# Nanobody design against a putative transcriptional regulator

The target is a putative transcriptional regulator from Gammaproteobacteria.

Target sequence: MDLGQRVARVKQQNIALKPKEFQLLLLLVQNQGRVFHRDELLNKIWGYEAFPSTRTVDNHILHLRQKLPSLNIETHRGVGYRLREEQK

Starting nanobody, numbered sequentially along the chain: QVQLQESGGGLVQAGGSLRLSCAASGNIGSILIMGWYRQAPGKERELVAGITNDGTTEYADSVKGRFTISRDNAKNTVYLQMNSLKPEDTAVYYCAVLVIRGGGRRLFYTYWGQGTQVTVSS

The predicted pose of the binder on its target:
């Protein structure tokens, strides 16, 4: 079964970010090299009007990784995420 | 390597306008995202605006309605039109880009400009 390959090829041809994915990416870029706590990301991106959980953060990180597979987003277990500096 | 050159900063009176430009050059590949960030003295760097290659935009709440981001994909250039400027907008403004390159392999890299000063006097 090659369903996973078909999804990956479609994503490579159409890199479209949903608004919260874009906001999350822009925040990670803002402070590259900084570890953002999941609660911090939740607060900065979603605020408290919707009361989403930190699972929402994890799901958006997953979607960013799927859409931008070589982008170096690190998981810091029990803490959060950081985008490593990759300036060349 | 990718080089970013910001321009258009300067000194302006409150209520005035400035247009920032940032041109990308070098071994660019394709630019997925271009954006503007700013840092005032004693404050953390913050997002001002970002734009994707398909035209989706995001703005900081503090600049919505006053600032407009745009890009010219043929020139690999991003612009920030800043209207109704306030002293609170005083900061160094940085251009940032997320590029895709590597031919058949899609590799993602971020690059930053050196910054351009915007000073808004009251």
């Amino acid at each position: 079964m090659d369903l996973g390959q078909r999804v990956a090829r479609v994503k490579q041809q159409n890199i479209a970010l949903k608004p919260k994915e874009f906001q999350l990416l822009l925040l990670l870029v803002q402070n590259q090299g900084r570890v953002f706590h999941r609660d911090e990301l939740l607060n900065k991106i979603w605020g408290y009007e919707a009361f989403p959980s930190t699972r929402t953060v994890d799901n958006h990180i997953l979607h960013l990784r799927q859409k931008l597979p070589s982008l170096n987003i690190e998981t810091h277990r029990g803490v959060g995420y950081r985008l490593r500096e990759e300036q060349k | 390597q990718v080089q970013l050159q910001e321009s258009g900063g300067g000194l302006v009176q409150a209520g005035g306008s400035l247009r920032l430009s940032c041109a990308a050059s070098g071994n660019i590949g394709s630019i997925l995202i271009m954006g503007w960030y700013r840092q005032a003295p004693g404050k953390e760097r913050e997002l001002v605006a970002g734009i994707t290659n398909d035209g989706t935009t995001e703005y900081a709440d503090s600049v919505k309605g006053r600032f407009t981001i745009s890009r010219d994909n043929a020139k690999n250039t991003v612009y920030l039109q800043m209207n109704s400027l306030k002293p609170e907008d005083t900061a160094v403004y940085y251009c940032a880009v997320l590029v895709i390159r590597g031919g058949g392999r899609r590799l993602f890299y971020t690059y930053w400009g050196q910054g351009t000063q915007v000073t808004v006097s009251s």

All structures and binding outcomes here are computational estimates, and none has been measured.

## CDR3 beside target Q32 and L71

Round 1 makes two replacements in the binder's CDR3, F108Y and T110R, and the predicted interaction is far weaker than at the start. Originally, F108 rests against target I15, L68, S70 and L71, while T110 hydrogen-bonds to target Q32. The variant cannot be placed reliably on the target, and either replacement could be responsible. Neither is kept.

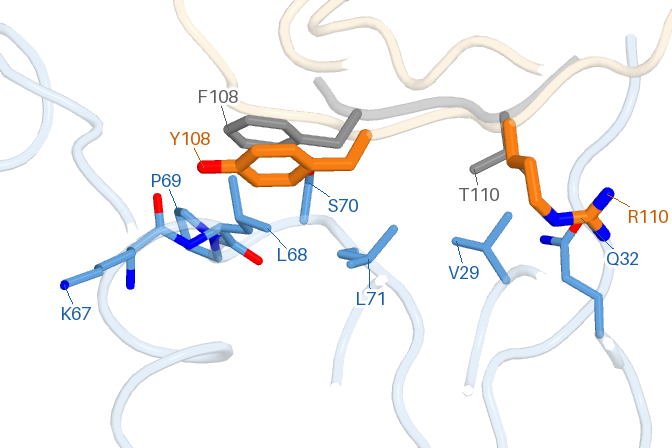
F108Y and T110R laid onto the earlier pose near target Q32, L68, S70 and L71, with old side chains gray, new ones orange and target residues blue. In every panel, a dashed line is a polar contact in that particular model; a bond that most other predictions lack is treated as absent in the text.

Round 2 tries T110R alone, and predicted binding is greatly diminished. Again no dependable pose emerges, so the arginine is sufficient to do the damage, perhaps because its long side chain fits poorly beside target Q32. The effect of F108Y remains unknown, and the starting design stays as the parent sequence.

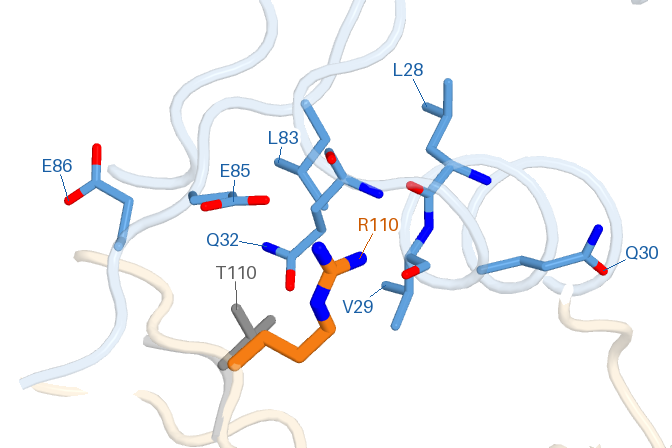
T110R laid onto the earlier pose near target V29, Q32, L83 and E85.

## CDR2 and CDR1 around target F22

Round 3 introduces T52L in CDR2, which likely beats the parent sequence on predicted binding. Threonine contacts target F22, whereas leucine reaches both F22 and L17, plausibly covering this hydrophobic patch more fully. Elsewhere, binder L107 picks up target E86, and binder E44 loses its salt bridge to target R34. T52L is carried forward.

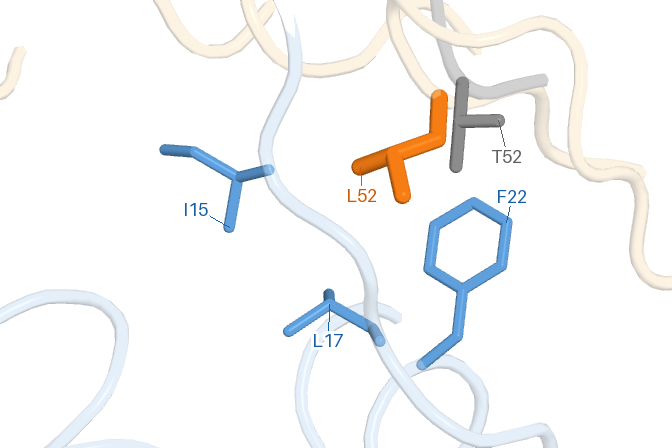
T52L with target I15, L17 and F22.

Round 4 puts I33W into CDR1, and the modelled interaction loses a great deal of strength. Isoleucine sits against F22 and L25 on a target helix, while the tryptophan variant has no convincing placement. The indole is probably too bulky for that space, hydrophobic though it is. I33 stays.

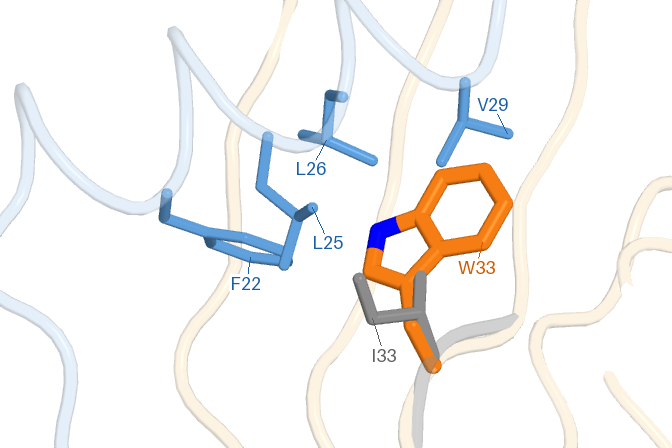
I33W laid onto the earlier pose near target F22, L25, L26 and V29.

## CDR3 between target Q32 and the C-terminal tail

Round 5 combines Y109Q with T110R, and predicted binding is diminished. Binder Y109 lies against target K88 and hydrogen-bonds to its backbone, but glutamine finds no lasting partner. R110 keeps threonine's hydrogen bond to target Q32 and adds one to the backbone of target V29, while losing the main-chain bond to target E85. Both replacements may contribute to the loss, and both are dropped.

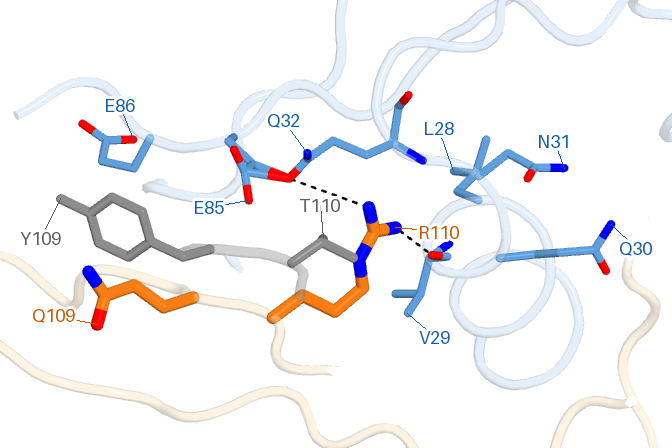
Y109Q and T110R with target V29, Q32, E85 and E86.

In round 6, F108N with T110S likely ties the parent sequence on computed binding. Asparagine gives up phenylalanine's contact with target S70, keeps L71, and hydrogen-bonds to the target backbone at N72 and R84. Serine exchanges threonine's bonds for a main-chain bond to target K88. Among other shifts, binder L32 leaves target I15 and binder E44 pairs with target K44. Gains and losses seem to cancel, and the pair is not kept.

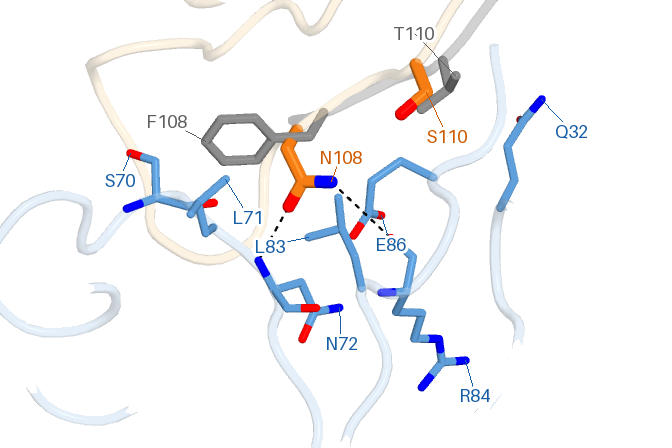
F108N and T110S with target Q32, L71, N72 and R84.

Round 7 tests T110I, and the predicted interaction keeps about the same strength. Threonine's hydrogen bonds to target Q32 and E85 give way to packing against V29, Q32 and L83, while binder W112 takes over hydrogen bonding to Q32. A compact, branched hydrophobe appears to be an even trade here. The parent sequence retains T110.

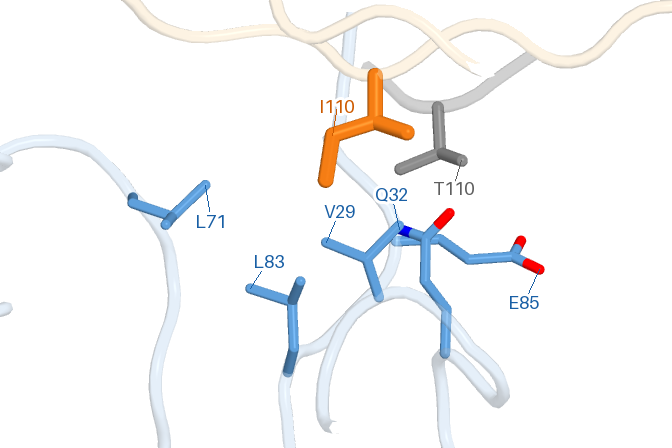
T110I with target V29, Q32, L83 and E85.

## The target's F22 and L71 patches

Round 8 pairs L52P with T56S in CDR2, and predicted binding falls sharply. Both original side chains lean on target F22, with L52 also reaching target L17, but the variant yields no trustworthy pose. Proline could shorten that reach and distort the backbone, although this round does not separate the two replacements. Neither is kept.

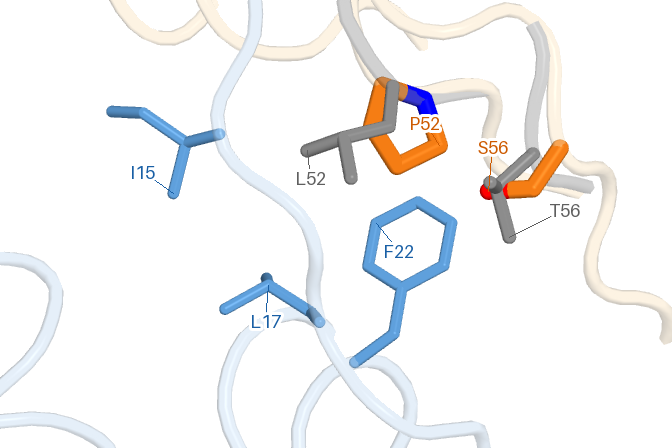
L52P and T56S laid onto the earlier pose near target I15, L17 and F22.

In round 9, T110Y likely loses to the parent sequence on predicted binding. Tyrosine spreads over target V29, Q32, L71 and L83, at the expense of threonine's hydrogen bonds. Isoleucine gives up those same bonds without penalty, so the ring's bulk is the likelier problem. The replacement is dropped.

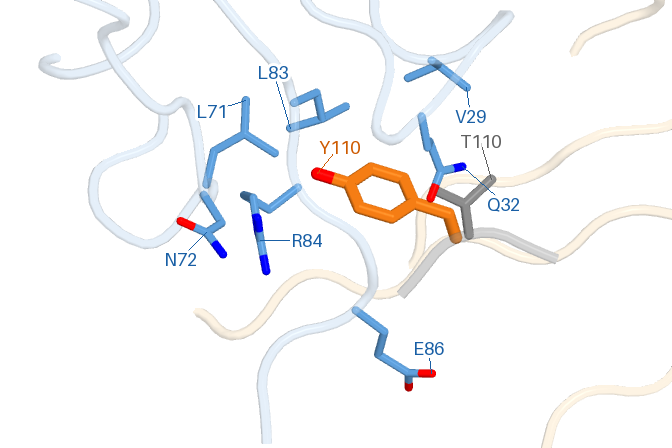
T110Y with target V29, Q32, L71 and L83.

Round 10 makes I51E in CDR2, and the modelled interaction holds its strength. Both isoleucine and glutamate only graze target F22, which may be why even a new charge matters so little. The parent sequence is unchanged.

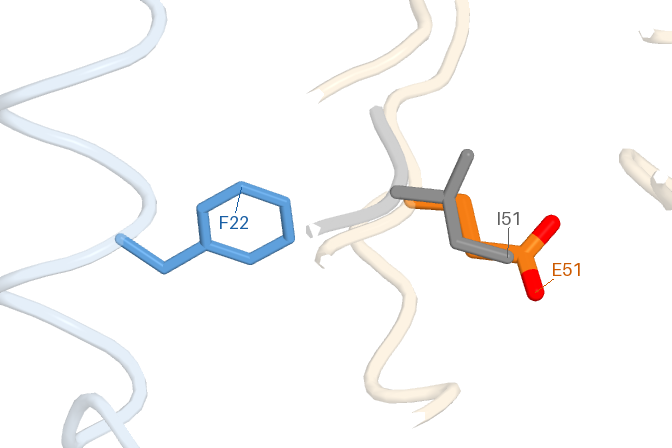
I51E with target F22.

Round 11 brings T56G, and predicted binding is preserved. Removing the side chain reduces packing on target F22 to a glancing touch, and binder L107 loses target E86. Neither contact seems essential, but with no gain, T56 stays.

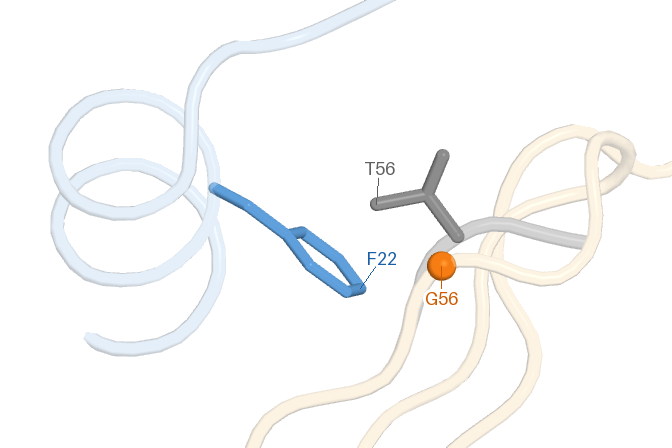
T56G with target F22.

In round 12, L98Q in CDR3 is predicted to lose on binding by a wide margin. Leucine only brushes target L25 and L71, yet the glutamine variant has no reliable pose. Such light contacts do not explain the loss; perhaps leucine supports the loop's shape, or a polar amide is costly in these nonpolar surroundings. L98 is retained.

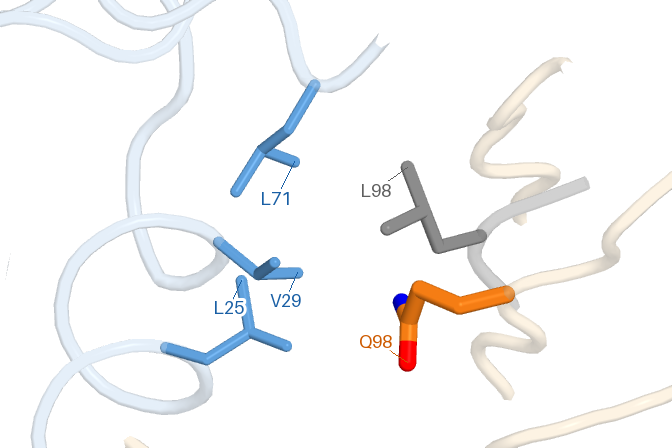
L98Q with target L25, V29 and L71.

Round 13 makes F108K, and the predicted interaction gains strength over the parent sequence. Phenylalanine lies on target S70 and L71, whereas lysine lies along target E85, a suitable neighbour for a positive charge. Binder L98 and Y109 now cover target L71, and Y109 hydrogen-bonds to the backbone of target N72. The benefit may owe as much to this rearrangement as to the lysine itself. F108K joins T52L in the parent sequence.

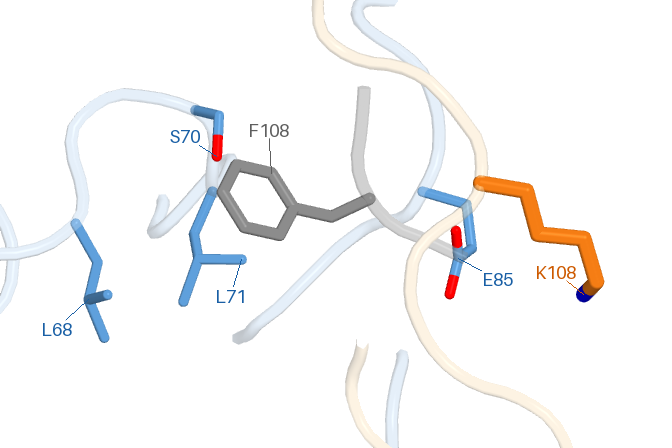
F108K with target S70, L71 and E85.

Round 14 tries I51V, and computed binding is preserved. Valine, like isoleucine, hardly reaches target F22. Hydrogen bonds from binder Y109 and T110 to target E85 disappear, with no obvious link to the replacement and no evident cost. I51 stays.

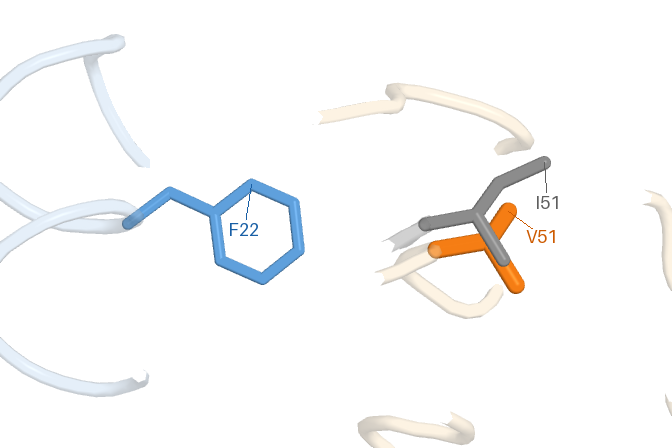
I51V with target F22.

## CDR3 along the target's tail, and the edge of CDR2

In round 15, Y109K likely loses to the parent sequence on predicted binding. By now the tyrosine packs against target L71, L83 and E85 and hydrogen-bonds to the target backbone at N72 and R84. Lysine offers only a salt bridge to E85, while binder K108 and T110 each lose a contact with that glutamate. A charge pair apparently cannot replace a well-seated ring and its hydroxyl, so Y109 stays.

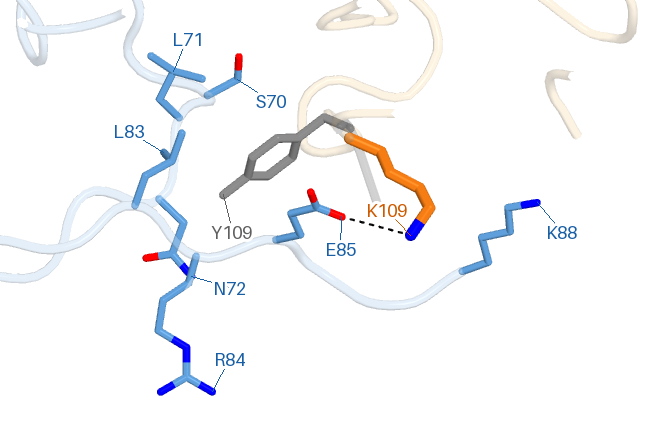
Y109K with target L71, N72, L83, R84 and E85.

Round 16 tests R106K, and the modelled interaction matches the parent sequence in strength. Arginine skims target Q87 and lysine skims target S70, so the charge is conserved and neither side chain is much engaged. Binder K108 also loses its packing on target E85. The replacement is not adopted.

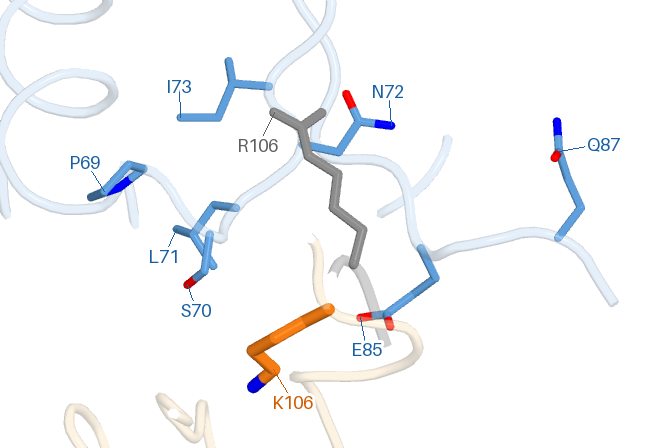
R106K with target S70, E85 and Q87.

Round 17 combines D54G in CDR2 with T110I in CDR3, and predicted binding is greatly enhanced. D54 has no stable partner, and glycine just brushes target N14. I110 trades threonine's hydrogen bonds to target Q32 and E85 for packing on L83, while still touching Q32. More of CDR3 engages: I100 meets target S70, the R101 backbone bonds to target Q87, and R105 lies against target K88, although binder L98 and Y109 shed some contacts.

Glycine may relax the CDR2 turn or remove an unhelpful charge, and isoleucine may suit the rearranged CDR3. T110I alone is neutral in round 7, but that parent sequence lacks K108, so neither replacement can take the credit separately. Both are carried forward.

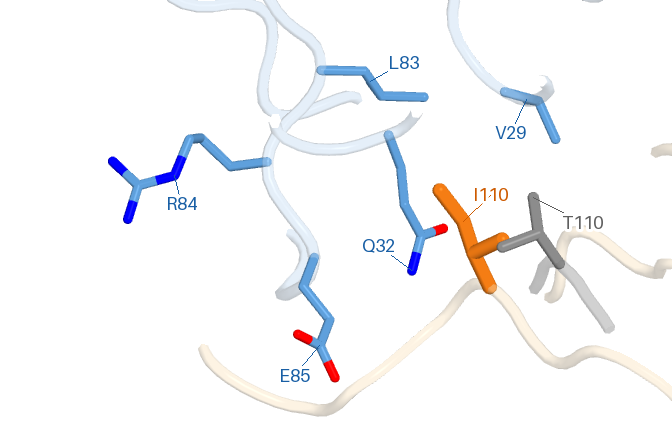
T110I with target V29, Q32, L83 and E85.

In round 18, G104L is predicted to lose heavily on binding. The glycine backbone hydrogen-bonds to target Q87, whereas leucine makes no persistent contact. The pose shifts, and binder I100, R101 and R105 lose their new contacts, while R106 and K108 instead meet target S70 and L71. Glycine probably permits a turn that leucine cannot easily adopt, and G104 is retained.

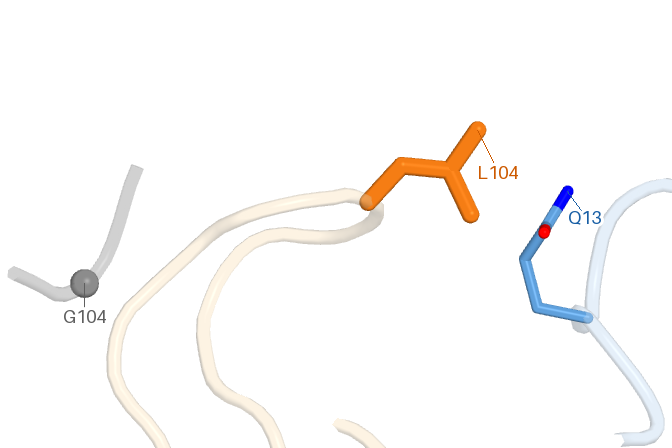
G104L with target Q13, the old binder laid onto the new pose.

Round 19 makes T56S alone, and the predicted interaction keeps its strength. Either side chain makes only marginal contact with target F22, and the parent sequence stands. This tolerance points to proline as the likelier culprit in round 8, although the background differs.

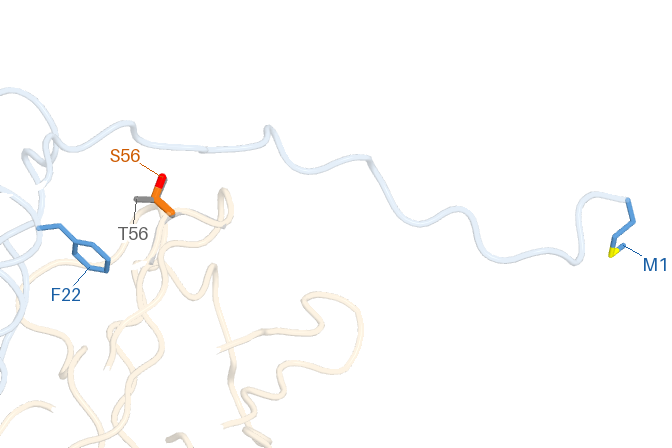
T56S with target M1 and F22.

## The whole interface

The best design comes from round 17. It carries T52L, D54G, F108K and T110I, has a confidently modelled interface, and is predicted to bind far better than the start.

Final sequence: QVQLQESGGGLVQAGGSLRLSCAASGNIGSILIMGWYRQAPGKERELVAGILNGGTTEYADSVKGRFTISRDNAKNTVYLQMNSLKPEDTAVYYCAVLVIRGGGRRLKYIYWGQGTQVTVSS

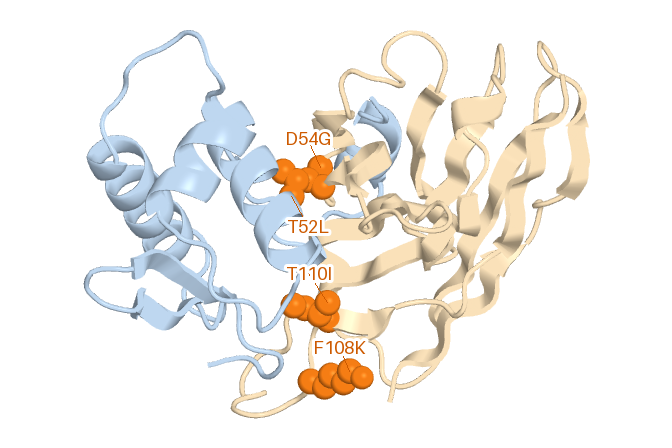
The whole final complex, with the target pale blue, the binder pale orange and side chains that differ from the start as orange spheres.

The predictions favor a binder that covers the target helix around F22 to Q30 while laying CDR3 along the target's tail. Near target F22, they favor medium-sized aliphatic side chains, with leucine at binder position 52 and isoleucine at 33. Binder Y37, L47, E58 and W112 also line this helix, though no round tests them.

In CDR3, the favored arrangement has L98 and Y109 against target L71, the tyrosine also bonding to the target backbone, and K108 forming a salt bridge with target E85. Binder position 110 suits a compact side chain, with isoleucine alongside G54 giving the best prediction. G104 appears to help the loop hydrogen-bond through its backbone to target Q87. Binder positions 51, 56 and 106 tolerate the single replacements tried but gain nothing from them.

The predictions disfavor bulk at binder positions 33 and 110, glutamine at 98, leucine at 104, lysine in place of Y109 and, probably, proline at 52.